# Side-chain swaps in a minibinder against a universal stress protein

The target is a universal stress protein from Secundilactobacillus.

Target sequence: MYNHIVVPLDGSHNSKLALSEALKLVKQFHAELTIVHVADDKRLIYTVTGTGIANTGGYYKELNERATSILAEGQKMAGDAGVTAKTEILHGSPKQVIAVEYPENHNVDLIVMGKSGTDAIDRLLVGSTTAAVVRNALTNVLVIAEPTNG

Starting binder: MSEFLEKIVARLKERGLLSESVEAAKEKSVKDGKEYYGFYNKKTGMSVVFKEPPTKDMVILLRAVDPNLASVDVDKFLEEFNEIKEEVEEEQ

Here is the predicted structure of the unmutated complex.
């Protein structure tokens, strides 16, 4: 039933735990795995333009380098587990891209993601990417968090 | 509809097939009006949300949320889950 699993990575601990769990499921379902990172270029553009004229070329390069580093770590995790994974850098709002745009265009059966978006400490209470994905996705969603004091 | 899932979870707990820390998640889709079937483990903070009624493959996802299910035969769990689901459906 689950043939294509997508894991969004954002560099957070919980997103890596989500990938670790997804790797087990990929083996169990014999699924395809795609690891994605969403470069939030809309938020960056608003921040820069709010302060005046800006050189967006440097910001795009920095976003790509960060995305590449995050996905390289995910690729290493998959390789260490003996799983072949695709990686993709995506652009846009994480909520919309992860919940709607990517799954609808790529036959995604399951989204496995960490609790809280880019920073579990800072984003726990405010319109988190995870909460938005759960509410808006048409796919099943598995949310992974670090066990509490267990 | 949230009562539906809560009844299933309660009966699964009575049979020892879910940990007491697992609760039904009450969500309704804003986008398509379909009901979400969610399970949340308050001990681990992990949850799974199904956009359709639980199926056999969803048993494996439930094991991620409730590790106590790791020792349970998947086929047997699914059989009992479907039996409970049918019983609850007939009550509605």
């Amino acid at each position: 039933m689950y043939n294509h699993i997508v894991v969004p990575l954002d560099g957070s601990h919980n997103s890596k735990l989500a990938l670790s769990e997804a790797l087990k499921l990929v083996k169990q379902f014999h699924a395809e795995l795609t690891i994605v990172h969403v470069a939030d270029d809309k938020r960056l553009i608003y921040t820069v333009t709010g302060t005046g004229i800006a050189n967006t070329g440097g910001y795009y390069k920095e976003l790509n380098e960060r995305a590449t580093s995050i996905l390289a770590e995910g690729q290493k995790m998959a390789g260490d587990a003996g799983v072949t994974a695709k990686t993709e850098i995506l652009h846009g709002s994480p909520k919309q891209v992860i919940a709607v745009e990517y799954p609808e265009n790529h036959n995604v059966d399951l989204i496995v993601m960490g609790k809280s978006g880019t920073d579990a400490i800072d984003r726990l209470l405010v319109g988190s990417t995870t909460a938005a994905v759960v509410r808006n996705a048409l796919t099943n969603v598995l949310v992974i968090a670090e066990p509490t004091n267990g | 509809m949230s009562e539906f899932l809560e009844k299933i979870v309660a009966r699964l707990k009575e049979r020892g097939l879910l940990s007491e820390s697992v609760e039904a998640a009450k969500e309704k889709s804003v986008k398509d009006g379909k009901e979400y079937y969610g399970f949340y483990n308050k001990k681990t903070g992990m949850s799974v949300v199904f956009k359709e009624p639980p199926t056999k493959d969803m048993v494996i996802l439930l094991r991620a949320v409730d590790p106590n299910l790791a020792s349970v035969d998947v086929d047997k769990f699914l059989e009992e889950f479907n039996e409970i689901k049918e019983e609850v459906e007939e009550e509605q």

Structures and outcomes alike are computed, not measured: each effect on binding reflects how a structure prediction model scored the interface.

## Round 1: Ser29→Arg + Phe50→Asp

The binder's loop residue Ser29 grazes target Arg135, while Phe50, in strand 3, rests against target Asn140. The variant is predicted to bind worse, so the starting design remains the incumbent. No reliable pose emerges, but replacing an aromatic ring with a charge may cost useful packing.

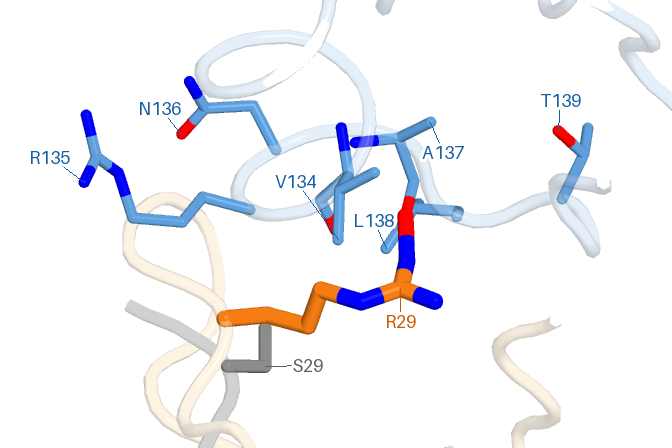
Ser29→Arg near target Arg135 and Leu138, with the old side chain gray, the new one orange and target residues blue. Dashes in these pictures mark polar contacts in a single prediction; the discussion ignores those that don't recur across predictions.

## Round 2: Ser47→Trp + Met58→Leu

Ser47, in strand 3, pairs its backbone with target Val143; Met58, in helix 2, lightly touches target Tyr2 and Asn140. Predicted binding is about unchanged, and neither swap is kept. Trp47 preserves the pairing and adds packing against target Val134 and Val143, while Leu58 stays peripheral. Position 47 apparently has room for bulk, though filling it brings no evident benefit.

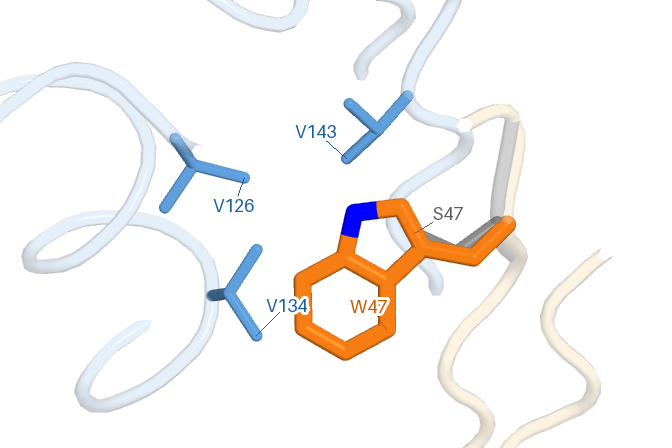
Ser47→Trp with target Val126, Val134 and Val143.

## Round 3: Asp32→Ala + Lys51→Glu + Asp57→Met

Loop residue Asp32 skims target Leu138. Lys51, also in a loop, hydrogen-bonds to the target backbone at Val134 and Ala137. Asp57, in helix 2, does so at Met1 and also contacts target Tyr2 and Phe29.

The combination is far inferior by the score and is dropped. Its pose is uncertain, but glutamate cannot donate hydrogen bonds to backbone carbonyls as lysine does, which may contribute.

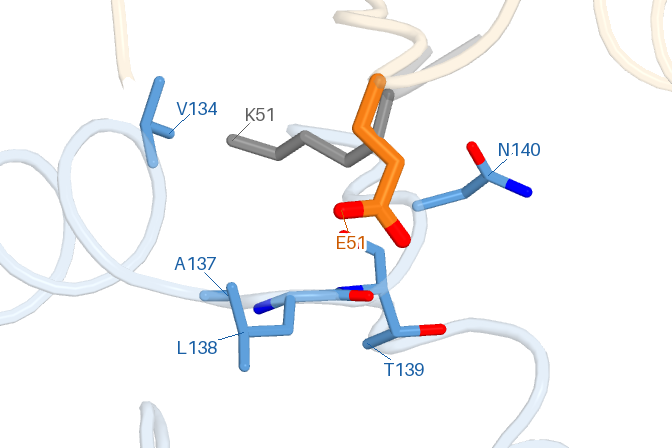
Lys51→Glu with target Val134, Ala137 and Asn140.

## Round 4: Ile60→Lys

Ile60, in helix 2, lies against target Gln28 and Phe29. This swap is expected to help, and the variant becomes the incumbent. Lys60 retains only the Phe29 contact, and binder Ala64 loses its packing against target Leu142. The contacts do not explain the gain, though lysine may suit a partly exposed site.

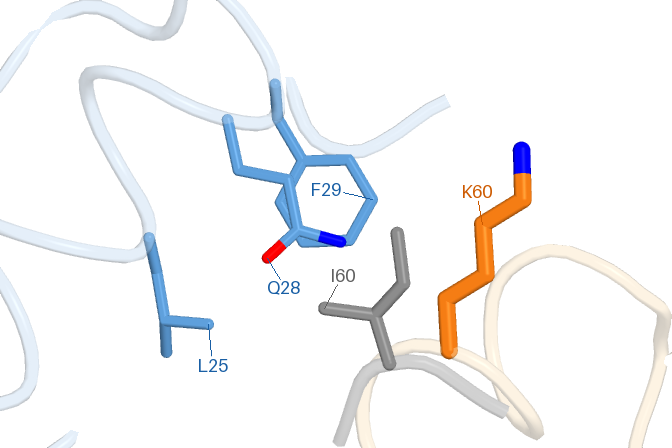
Ile60→Lys with target Leu25, Gln28 and Phe29.

## Round 5: Lys42→Tyr + Met46→Phe + Lys51→Tyr

Loop residue Lys42 just reaches target Thr148, Met46 in strand 3 contacts target Ile144, and Lys51 bonds to the target backbone. The set is predicted to be very damaging and is discarded. Without a dependable pose the cause is unclear, although losing Lys51 is again a suspect.

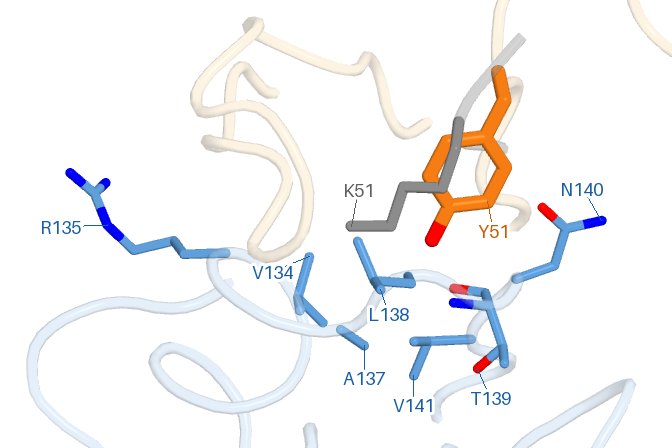
Lys51→Tyr, laid onto the earlier design's pose, with target Val134, Ala137 and Leu138.

## Round 6: Glu27→Asp + Val48→Leu + Met58→Gln

Loop residue Glu27 forms a salt bridge with target Arg135, Val48 in strand 3 sits against target Leu142, and Met58 is peripheral. These swaps are expected to hurt, so the incumbent stays. The variant cannot be placed confidently; aspartate might fall short of the arginine, or leucine might crowd the paired strands.

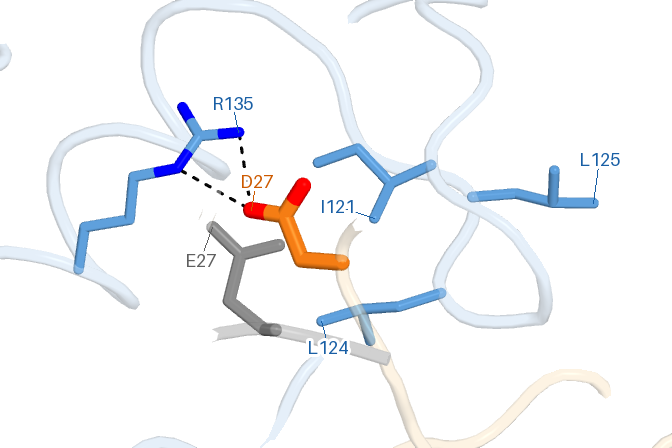
Glu27→Asp with target Leu124, Leu125 and Arg135.

## Round 7: Asp57→Phe + Val65→Leu

In the incumbent's helix 2, Asp57 contacts target Met1 and Val65 grazes target Leu142. The pair is predicted to bind much worse and is rejected. No trustworthy pose shows why, but the helix may not accommodate the added hydrophobic bulk.

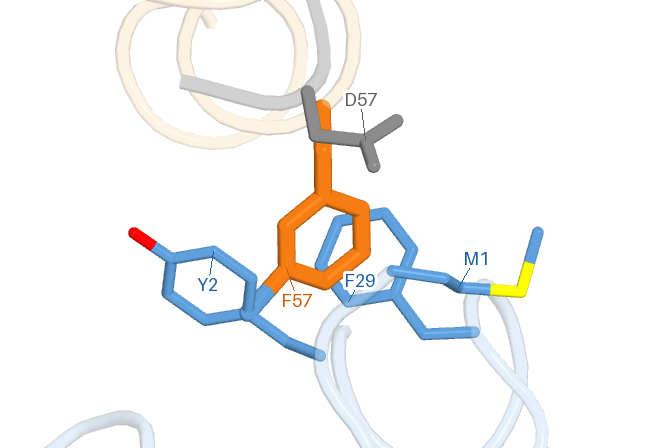
Asp57→Phe with target Met1, Tyr2 and Phe29.

## Round 8: Lys42→Gln + Asp57→Ile

Lys42 makes only glancing contact with target Thr148, and Asp57 lies against target Met1. The result is inferior by the score and is not kept. The pose is again unresolved. Position 57 may prefer a polar group beside the target's amino terminus, although these swaps do not isolate it.

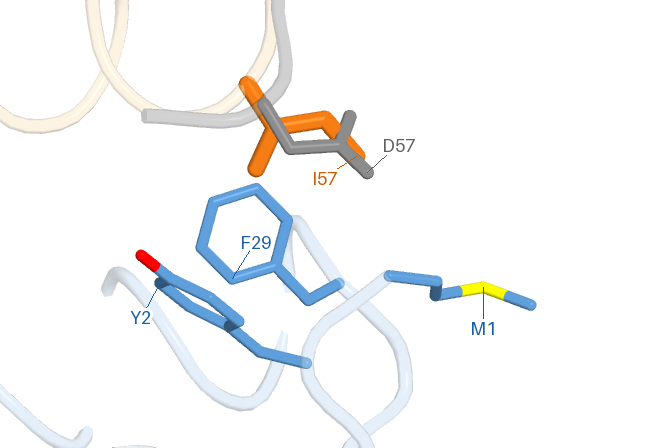
Asp57→Ile with target Met1, Tyr2 and Phe29.

## Round 9: Met46→Ile + Glu86→Lys

Met46 packs against target Ile144, whereas Glu86, in helix 3, has no lasting target contact. The variant is predicted to bind far better, and both swaps enter the incumbent.

Ile46 touches target Glu21 as well as Ile144. New backbone hydrogen bonds join binder Lys42 to target Thr148 and binder Gly45 to target Ala145, while some contacts around target Asn140 disappear. Isoleucine is β-branched and favors strands, so it plausibly helps extend the pairing. Lys86 makes no steady contact, but an effect of its charge cannot be excluded.

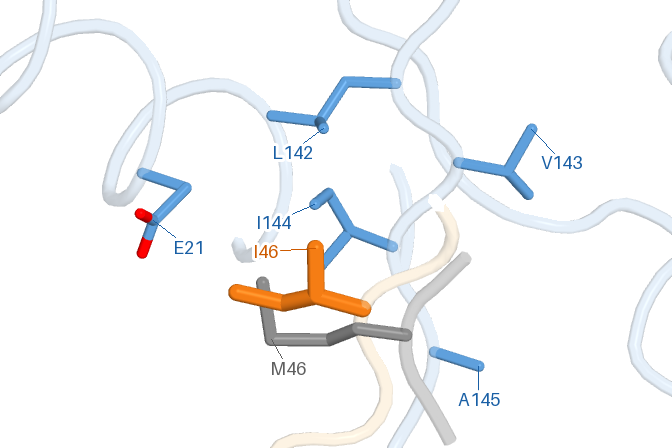
Met46→Ile with target Glu21, Ile144 and Ala145.

## Round 10: Lys26→Phe + Tyr36→Gln + Ala64→Asp

Loop residue Lys26 brushes target Arg123, Tyr36 in strand 2 skims target Val134 and Arg135, and Ala64 in helix 2 contacts target Phe29. Together the swaps are expected to hurt greatly, and the incumbent stands.

Phe26 reaches target Val134 and Val143, and Gln36 stays marginal. Asp64 puts a negative charge beside target Glu21, making repulsion a likely cause.

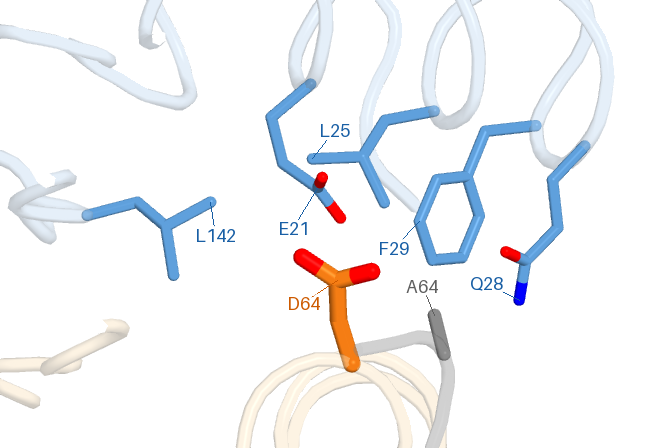
Ala64→Asp with target Glu21, Leu25 and Phe29.

## Round 11: Lys26→Phe + Tyr36→Gln + Glu52→Ser

Lys26 and Tyr36 start from the same faint contacts, and loop residue Glu52 has no steady partner on the target. This variant is superior by the score, and all three swaps carry forward.

Phe26 covers target Val126 and Val134, and binder Lys51 regains hydrogen bonds to target Val134 and Asn140. Burying that hydrophobic patch may help, though no swap is tested alone. The comparison with round 10 points to Asp64 as the liability there.

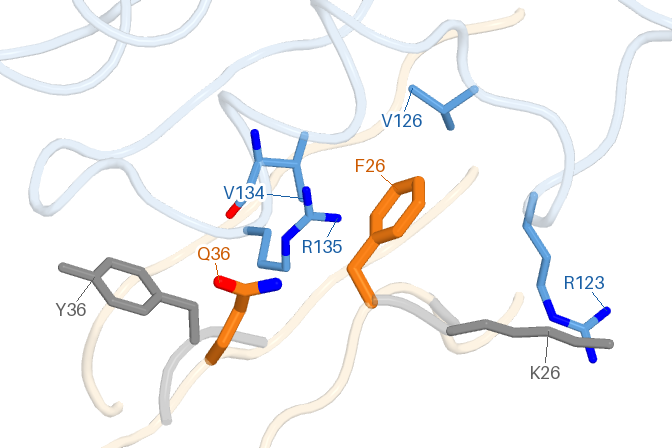
Lys26→Phe + Tyr36→Gln, with the old binder laid onto the new pose, beside target Arg123, Val126, Val134 and Arg135.

## Round 12: Gly45→Asn + Ile46→His

In strand 3, Gly45 pairs with target Ala145, and Ile46 contacts target Glu21, Leu142 and Ile144. The swaps are predicted to be tolerated, without gain, and are not adopted.

Asn45 packs along the target's tail and bonds to its Glu146 backbone, while His46 still touches target Glu21 and Ile144. The new contacts may offset the lost backbone pairing with target Ala145 and Thr148.

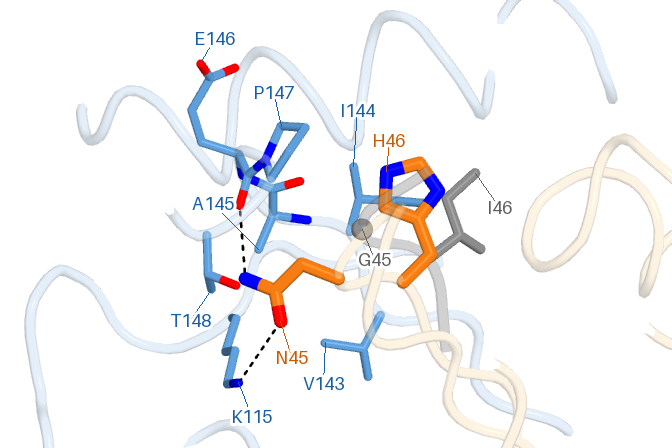
Gly45→Asn + Ile46→His with target Ile144 through Thr148.

## Round 13: Lys28→Phe + Ser47→Leu

Loop residue Lys28 hydrogen-bonds to the backbone of target Arg135, and Ser47 pairs with target Val143. The variant is predicted to bind worse and is set aside.

Leu47 keeps the pairing, but Phe28 finds no stable contact, and binder Phe26 leaves target Val134. Since position 47 accepted tryptophan earlier, losing Lys28 seems the likelier cause.

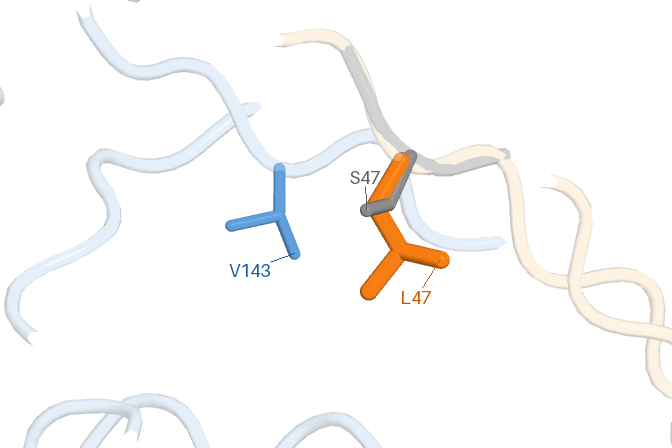
Ser47→Leu with target Val143.

## Round 14: Val49→Tyr

Val49, in strand 3, pairs with target Val141 and packs against it and target Val134. The swap is about level by the score, leaving the incumbent in place. Tyr49 additionally reaches target Val143, but binder Lys51 loses its hydrogen bonds to target Val134, Ala137 and Asn140. Gains and losses may cancel.

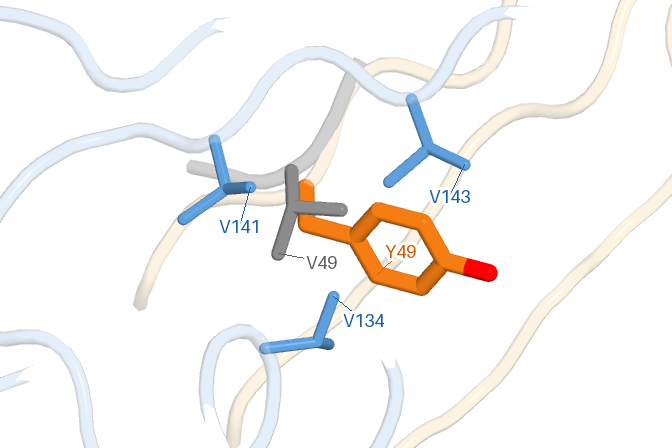
Val49→Tyr with target Val134, Val141 and Val143.

## Round 15: Gly45→Arg + Phe50→Tyr + Asp57→Ile

Gly45 pairs with target Ala145, Phe50 now only grazes target Tyr2 and Asn140, and Asp57 bonds to the backbone of target Met1. The trio is predicted to be highly damaging and is dropped.

Arg45 gains a salt bridge with target Asp122, Tyr50 contacts target Asn140, and Ile57 covers target Met1, Tyr2 and Phe29. However, the hydrogen bonds from binder Asp57 to target Met1 and binder Lys42 to target Thr148 vanish, which may outweigh those additions.

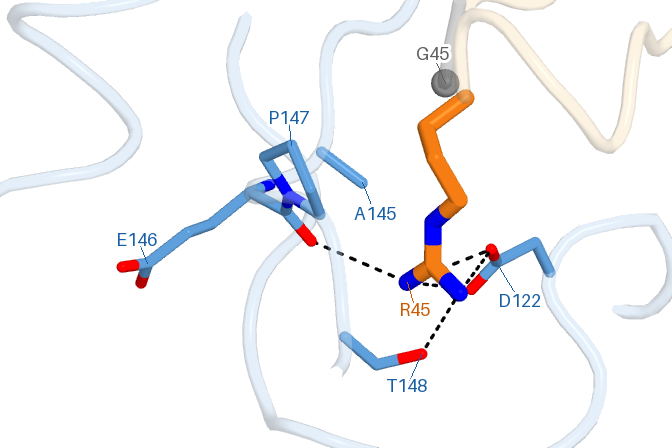
Gly45→Arg with target Asp122, Ala145 and Thr148.

## Round 16: Lys43→Gln + Gly45→Ile + Ser47→Tyr

Loop residue Lys43 lightly touches target Pro147, while Gly45 and Ser47 pair with target Ala145 and Val143. The variant is far inferior by the score, and the incumbent holds.

Gln43 stays marginal and Tyr47 keeps its pairing. Ile45 packs against target Ala145 and Pro147 but loses the backbone bond, and binder Lys42 loses its bonds to target Thr148. Unlike asparagine, isoleucine offers no side-chain hydrogen bond in exchange, which may explain part of the loss.

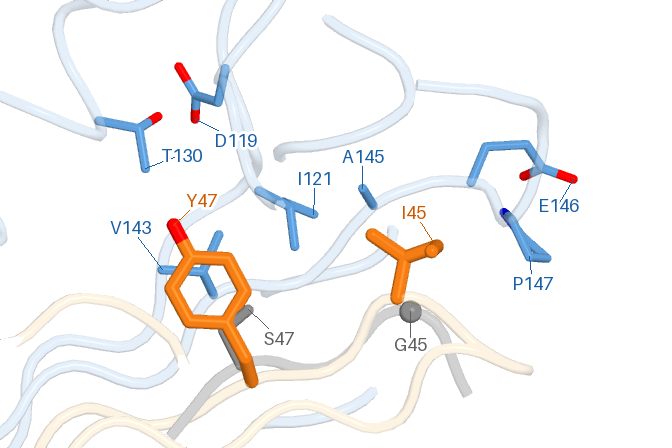
Gly45→Ile + Ser47→Tyr with target Val143, Ala145 and Pro147.

## The final design

The best design comes from round 11 and carries Lys26→Phe + Tyr36→Gln + Met46→Ile + Glu52→Ser + Ile60→Lys + Glu86→Lys. It is predicted to bind far better than the start, with a confidently modelled interface.

Final binder: MSEFLEKIVARLKERGLLSESVEAAFEKSVKDGKEQYGFYNKKTGISVVFKSPPTKDMVKLLRAVDPNLASVDVDKFLEEFNEIKKEVEEEQ

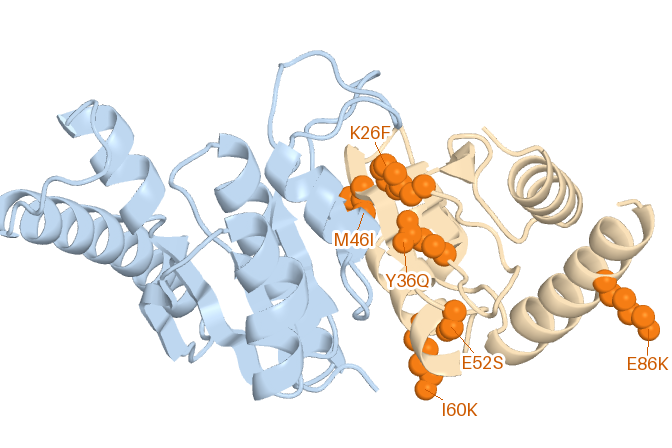
The final complex, with the target pale blue, the binder pale orange and side chains that differ from the start as orange spheres.

## What this target wants

The predictions favor backbone pairing along the target's last strand and tail, through binder Lys42, Gly45, Ser47 and Val49. The β-branched hydrophobic residues Ile46, Val48 and Val49 supply packing along that strand. Binder Leu61, Ala64 and Val65 cover the nonpolar surface around target Leu25 and Phe29, while aromatic Phe26 covers target Val126 and Val134. Polar side chains at binder Lys28, Lys51 and Asp57 hydrogen-bond to the target backbone.

The predictions disfavor an acid at binder position 64, replacement of those polar anchors, and arginine or isoleucine at position 45, although each warning rests on combined swaps. Aromatic side chains at binder positions 47 and 49 can be tolerated, but their extra contacts bring no predicted gain in binding.